User: My target is an SH3 domain-containing protein from unclassified Candidatus Bathyarchaeota: MKRQRYRVVKEHRASFPYAMLASEGDEVTVGREDPEMPGWYWCKDGRGIEMWVPSTHLAIDGKKGKFTQDYNSTELDAAVGETVQRLGESLGWIECLNGQWRYGWIPLPKLEHLD
My starting binder is this nanobody: QVQLVESGGGSVQAGGSLRLSCAASGYTLSNLDAGWFRQAPGKEREGVAALFQEDDWIYYADSVKGRFTVSLDNAKNTVYLQMNSLKPEDTALYYCAAAEISDTRRRRVSLKIYWGQGTQVTVSA

Predicted structure:
């Protein structure tokens, strides 16, 4: 099955030097929603890691959240002109795999669809 | 269990050519993505070329475009890297690699990479 590809049109640098890695069923404390990116919540996991988590990956009940699928918050550093493959999409961000076999999220406005 | 065995490395003068081979066993390479990475002393391992076979996409690092060609011989289950117009900057340990990309039924993307042991390429000025 052929994956959709994008061209990077604006450089992306990861916003955090660490990542949250979660499995389906893991719990988090759900905090504030990002005022500029609706649906992204600042969460704290059981190890004390704090990170933005998209609501597409959580069942939220008040300040409690439970992952409905695995989540890796890693962002992908990307230079203009690179090609990346789309692995998924959530709330304005694309899960990508690049030609170096590196995984990460990139904001959709930094990408141009190539199909 | 995937096993990858590289061959074809060696020493050449700048401007020369080498062809690297990587024979795979334990899996059929046509069912995987396959490619070549390299690591020079004191540097991070970097991807050189890759075949994304389900996607009909061939990746090359900018530093090797037009000089290197990756290909697959399905009958021999072997991936090749043809290296032309070699430069001293191409000196590195070259690794064959194969990748399995996730089973989406679990709603998880996972990437598993199988590595060869590496073959040395040395390019003298």
């Amino acid at each position: 099955m052929k994956r959709q590809r994008y061209r990077v049109v604006k450089e992306h640098r990861a916003s955090f030097p660490y990542a949250m890695l979660a499995s389906e069923g893991d719990e988090v404390t759900v905090g504030r929603e990002d005022p500029e990116m609706p649906g992204w919540y600042w969460c704290k996991d059981g190890r004390g890691i704090e990170m933005w988590v998209p609501s597409t990956h959580l069942a939220i009940d008040g300040k409690k959240g439970k992952f409905t699928q695995d989540y890796n918050s890693t962002e992908l550093d990307a230079a203009v002109g690179e090609t990346v493959q789309r692995l998924g999409e959530s709330l304005g961000w694309i899960e990508c795999l690049n030609g170096q076999w590196r995984y990460g999220w990139i904001p959709l406005p930094k990408l141009e669809h190539l199909d | 269990q995937v096993q990858l065995v590289e061959s074809g490395g060696g020493s050449v003068q700048a401007g020369g050519s080498l062809r690297l081979s990587c024979a795979a066993s334990g899996y059929t390479l046509s069912n995987l993505d396959a490619g070549w990475f390299r690591q020079a002393p004191g540097k991070e391992r970097e991807g050189v070329a890759a075949l994304f076979q389900e996607d009909d996409w061939i990746y090359y690092a900018d530093s090797v475009k037009g000089r290197f060609t990756v290909s697959l011989d399905n009958a021999k289950n072997t991936v090749y890297l043809q290296m032309n117009s070699l430069k001293p900057e191409d000196t590195a340990l070259y690794y064959c690699a194969a990748a399995e990309i996730s089973d989406t039924r679990r709603r998880r993307v996972s990437l598993k990479i199988y590595w060869g042991q590496g073959t040395q390429v040395t390019v003298s000025a």
Where do they meet?

Advisor: Numbering runs sequentially along each chain, with no antibody scheme. The site centers on target Trp101, a strand residue surrounded by side chains from the binder's framework and all three CDR loops. CDR2 also reaches target Arg3, Arg5 and Gln85, while CDR3 reaches target Asp70, Leu87 and Leu97. All structures and binding effects here come from a model, not from measurement.

User: What does changing binder aspartate 103 to isoleucine do?

Advisor: Asp103, in CDR3, has no stable partner on the target. The edit is predicted to be beneficial and is kept. Ile103 rests against target Leu87, probably extending the hydrophobic interface.

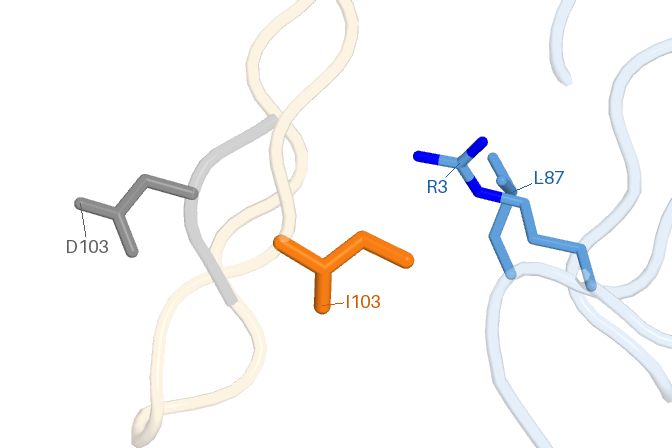
Aspartate 103 to isoleucine, with the old side chain gray, the new one orange, and target Arg3 and Leu87 blue. These views use one predicted model apiece and draw its polar contacts as dashes; some don't hold up in repeat predictions, and the text doesn't count them.

User: What about glycine 35 to glutamate with tryptophan 57 to phenylalanine?

Advisor: Gly35 in CDR1 grazes target Trp101, while Trp57 in CDR2 covers target Arg5, Thr83, Gln85 and Gly99. Predicted affinity falls sharply, and both edits are dropped. No reliable pose emerges, though a buried charge or a smaller ring could be responsible.

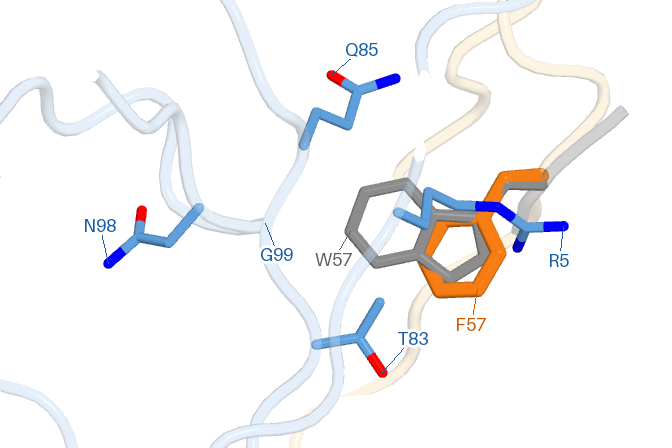
Tryptophan 57 to phenylalanine, overlaid on the earlier pose near target Arg5, Thr83 and Gln85.

User: And aspartate 33 to tyrosine with glycine 35 to valine?

Advisor: In CDR1, Asp33 lies against target Trp101, which Gly35 only brushes. This variant is far inferior by the score and is discarded. Its placement is uncertain, but the added bulk may crowd that tryptophan.

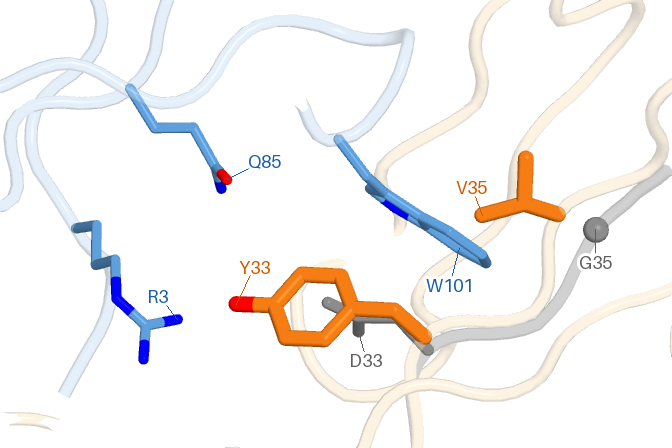
Aspartate 33 to tyrosine and glycine 35 to valine, overlaid on the earlier pose near target Trp101.

User: How does arginine 107 to glycine fare?

Advisor: Arg107 in CDR3 skims target Gln69, Gly88 and Glu89. The edit is predicted to be neutral, so arginine stays. Gly107 still grazes target Gln69, and the long side chain apparently contributes little.

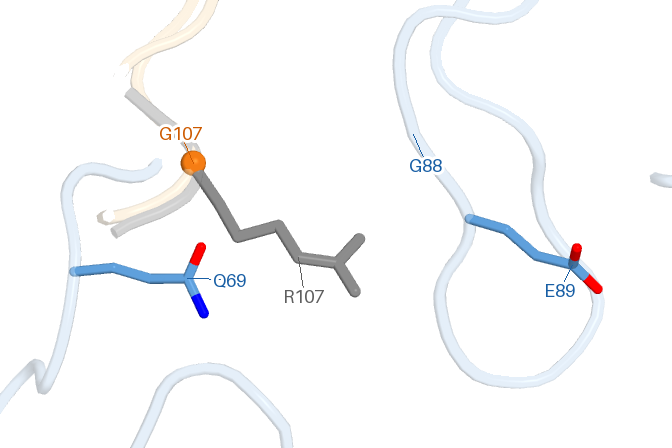
Arginine 107 to glycine beside target Gln69, Gly88 and Glu89.

User: What about alanine 34 to asparagine with alanine 99 to leucine?

Advisor: Ala34 in CDR1 hardly reaches target Trp101, while Ala99 in CDR3 sits against it. The predicted effect is positive, and both edits join the best design so far. Asn34 remains marginal, whereas Leu99 adds target Leu97, which binder Ile101 releases. Binder Asp55 also switches its salt bridge from target Arg3 to Arg5. Leucine plausibly fills spare room, though neither edit is tested alone.

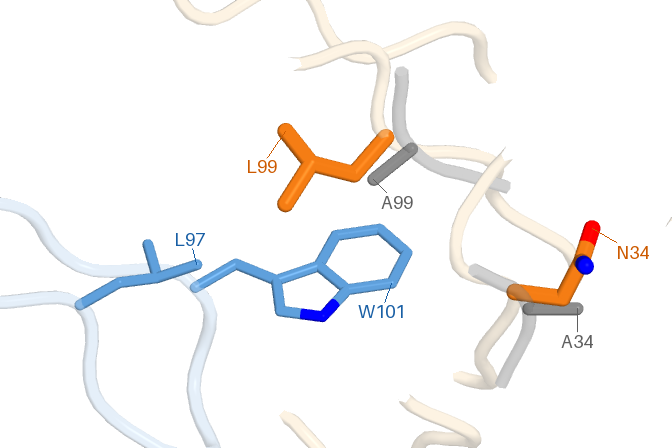
Alanine 34 to asparagine and alanine 99 to leucine near target Leu97 and Trp101.

User: And glutamate 54 to arginine?

Advisor: Glu54 in CDR2 forms a salt bridge with target Arg3. Predicted affinity holds about level, and the edit is left out. Arg54 only brushes target Lys2, but binder Asp55 returns to target Arg3, perhaps compensating.

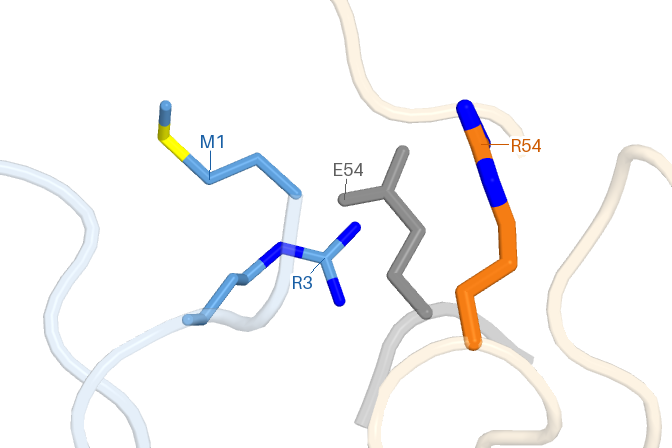
Glutamate 54 to arginine near target Met1 and Arg3.

User: What happens with arginine 106 to lysine and arginine 108 to serine?

Advisor: Both CDR3 arginines pair with target Glu24, and Arg108 also with target Asp70. The combination is computed to be favorable and carries forward. Lys106 keeps its salt bridge and adds a backbone hydrogen bond to target Gln69, while Ser108 hydrogen-bonds to the backbone of target Asp70. Smaller side chains may let the loop settle closer.

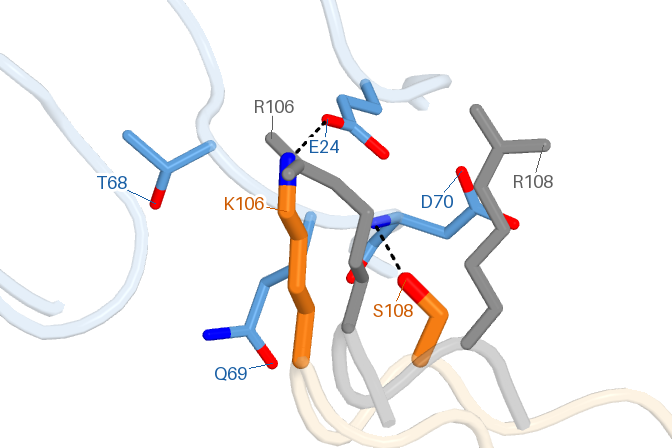
Arginine 106 to lysine and arginine 108 to serine beside target Glu24, Gln69 and Asp70.

User: How about isoleucine 101 to glutamate?

Advisor: Ile101 in CDR3 contacts target Arg3 and Leu87. The edit is predicted to be strongly deleterious and is rejected. Glu101 gains a salt bridge with target Arg3, but binder Leu99 and Ile103 lose target Leu97 and Leu87, respectively. The charge probably disrupts hydrophobic packing worth more than the new ion pair.

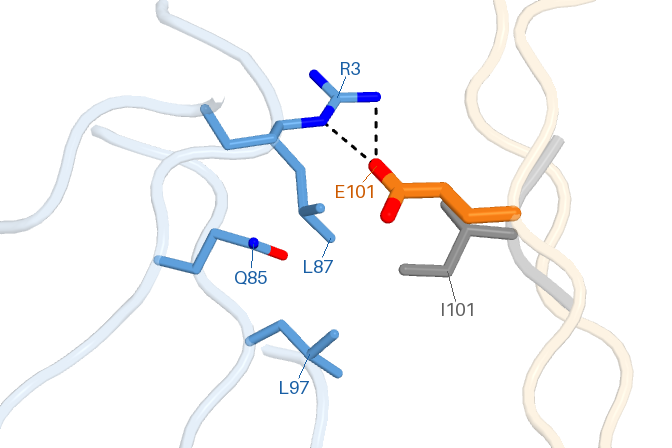
Isoleucine 101 to glutamate among target Arg3, Gln85, Leu87 and Leu97.

User: And leucine 99 to isoleucine?

Advisor: Binder Leu99 spans target Leu97 and Trp101. Predicted affinity falls, so leucine stays. Ile99 touches only the tryptophan, suggesting that branching nearer the backbone costs useful reach.

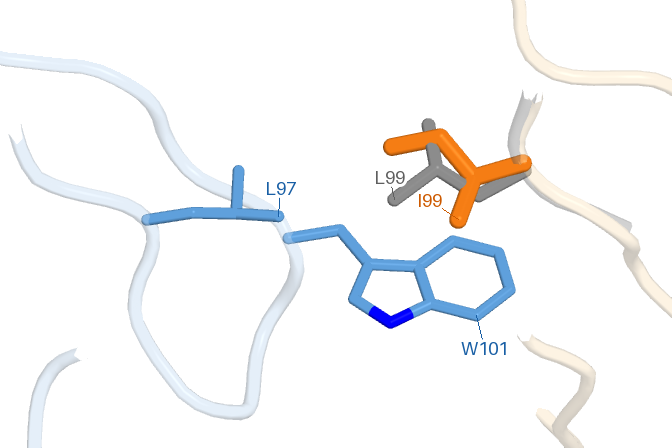
Leucine 99 to isoleucine beside target Leu97 and Trp101.

User: What does alanine 97 to valine do?

Advisor: Binder Ala97, at the base of CDR3, lies against target Trp101. The predicted effect is strongly negative, and alanine is retained. Val97 keeps that contact, but binder Phe52 and Leu99 both lose target Leu97. Extra bulk in a tight spot likely shifts the surrounding packing.

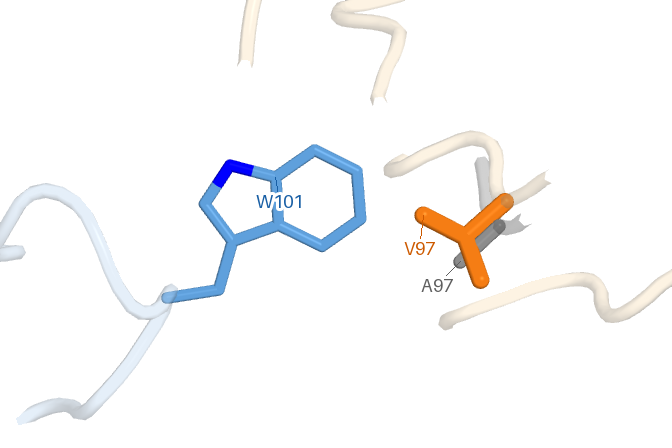
Alanine 97 to valine beside target Trp101.

User: What about isoleucine 101 to valine?

Advisor: Binder Ile101 touches target Arg3 and Leu87. This variant is superior by the score and becomes the best design so far. Val101 stays against target Arg3, which gains a salt bridge with binder Asp33. A smaller, still nonpolar side chain may leave room for that pairing.

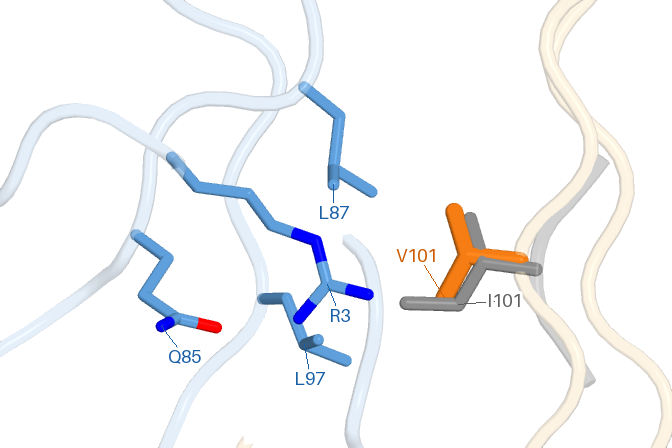
Isoleucine 101 to valine among target Arg3, Gln85, Leu87 and Leu97.

User: And phenylalanine 52 to methionine with isoleucine 113 to methionine?

Advisor: Phe52 in CDR2 meets target Gln85, Gly99 and Trp101, and Ile113 in CDR3 meets the same tryptophan. Predicted affinity rises, and both edits are kept. Met52 trades target Gly99 for Leu97, Met113 stays on the tryptophan, and binder Gln53 gains hydrogen bonds to the backbone of target Met1 and Arg3. Flexible side chains may fit better here, though their contributions cannot be separated.

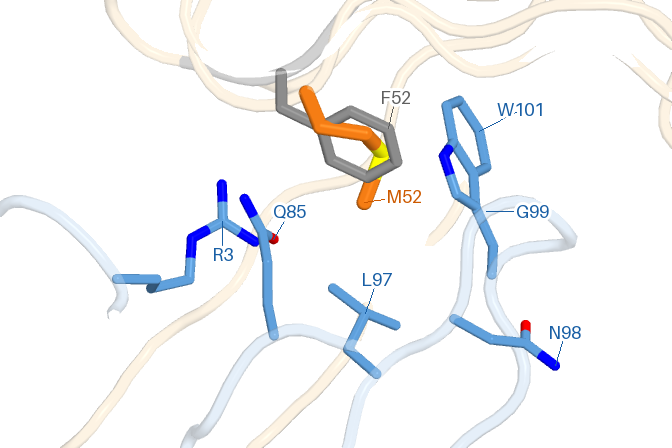
Phenylalanine 52 to methionine near target Gln85, Leu97, Gly99 and Trp101.

User: How does aspartate 33 to threonine fare?

Advisor: Binder Asp33 pairs with target Arg3 and leans on target Trp101. The edit is computed to be highly unfavorable and is dropped. Thr33 still touches the tryptophan, but the salt bridge disappears, as do binder Gln53's hydrogen bonds. The charge's location seems to matter, since binder Glu54 pairs with target Arg3 without making up the loss.

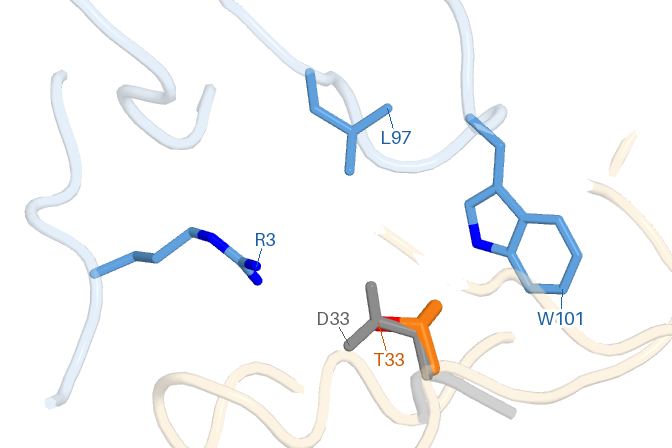
Aspartate 33 to threonine near target Arg3, Leu97 and Trp101.

User: What about tyrosine 59 to histidine with serine 108 to valine?

Advisor: Tyr59 in CDR2 covers target Gly99 and hydrogen-bonds to target Gln100, while Ser108 bonds to the backbone of target Asp70. The pair is predicted to be deleterious and is set aside. His59 bonds to the backbone of target Gly99 instead, and Val108, lacking a hydroxyl, simply rests on target Gln69. Either lost hydrogen bond could explain the decline.

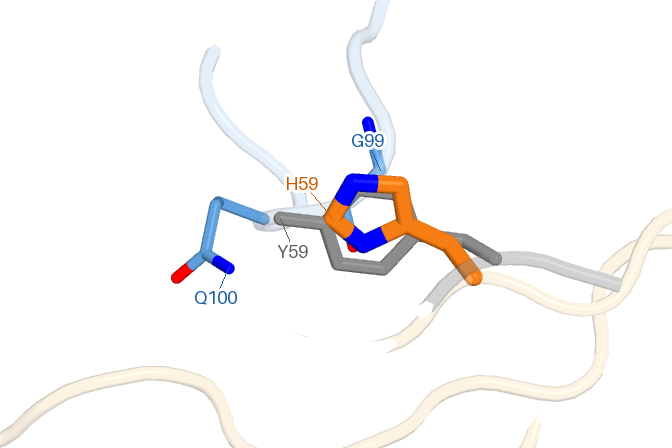
Tyrosine 59 to histidine beside target Gly99 and Gln100.

User: And glycine 35 to tyrosine with serine 108 to histidine?

Advisor: Binder Gly35 just reaches target Trp101, and Ser108 holds the backbone of target Asp70. Predicted affinity falls steeply, so neither edit is adopted. There is no trustworthy pose to explain why, though crowding at position 35 would fit every variant that enlarges it.

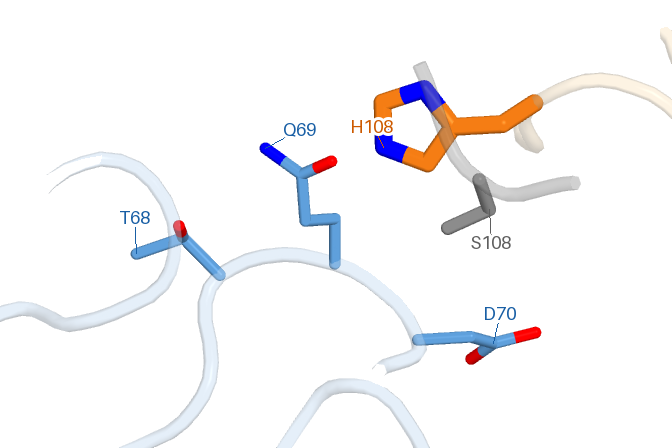
Serine 108 to histidine, overlaid on the earlier pose near target Thr68, Gln69 and Asp70.

User: What happens with lysine 106 to arginine and arginine 107 to asparagine?

Advisor: Binder Lys106 pairs with target Glu24 and makes a backbone hydrogen bond to target Gln69, which Arg107 skims. The predicted effect is neutral, and the best design so far stands. Arg106 keeps the salt bridge while Asn107 supplies the backbone bond, apparently an even exchange.

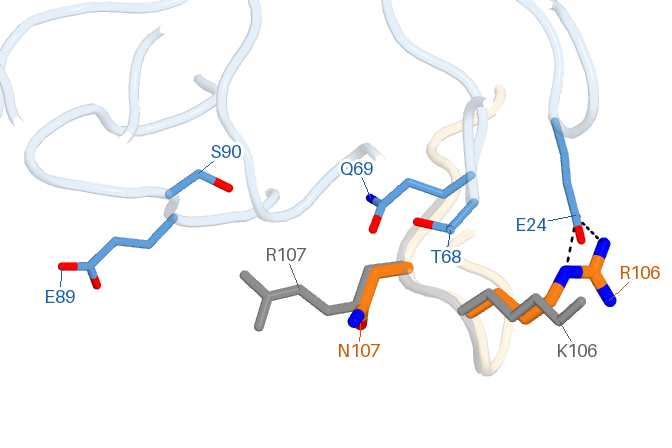
Lysine 106 to arginine and arginine 107 to asparagine near target Glu24 and Gln69.

User: Which design is best overall?

Advisor: It is this one: QVQLVESGGGSVQAGGSLRLSCAASGYTLSNLDNGWFRQAPGKEREGVAALMQEDDWIYYADSVKGRFTVSLDNAKNTVYLQMNSLKPEDTALYYCAALEVSITRKRSVSLKMYWGQGTQVTVSA

It carries Asn34, Met52, Leu99, Val101, Ile103, Lys106, Ser108 and Met113. It is far superior to the start by the score, and its interface is confidently predicted.

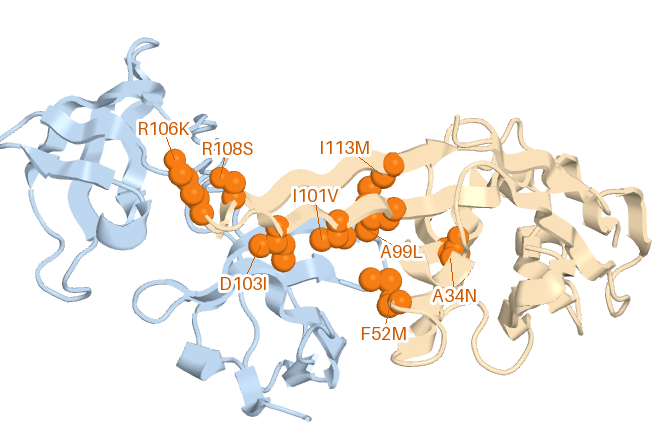
The final complex, with the target pale blue, the binder pale orange and the changed side chains as orange spheres.

User: So what does this target want from a binder?

Advisor: The predictions favor a snug pocket around target Trp101, with small residues at binder positions 35 and 97, leucine at 99, and methionines, tested together, at 52 and 113. Beside it, target Leu87 suits nonpolar partners such as binder Val101 and Ile103.

Among polar contacts, they favor binder Asp33 facing target Arg3, a positive residue at 106 facing target Glu24, and a small hydrogen bond donor at 108 for the backbone of target Asp70. Binder Trp57 and Tyr59 look worth keeping, although they, like Gly35, change only in paired edits. Binder positions 54 and 107 appear more tolerant.

On the binder, the predictions argue against bulk at 35 or 97, branching near the backbone at 99, negative charge at 101, and losing the acid at 33.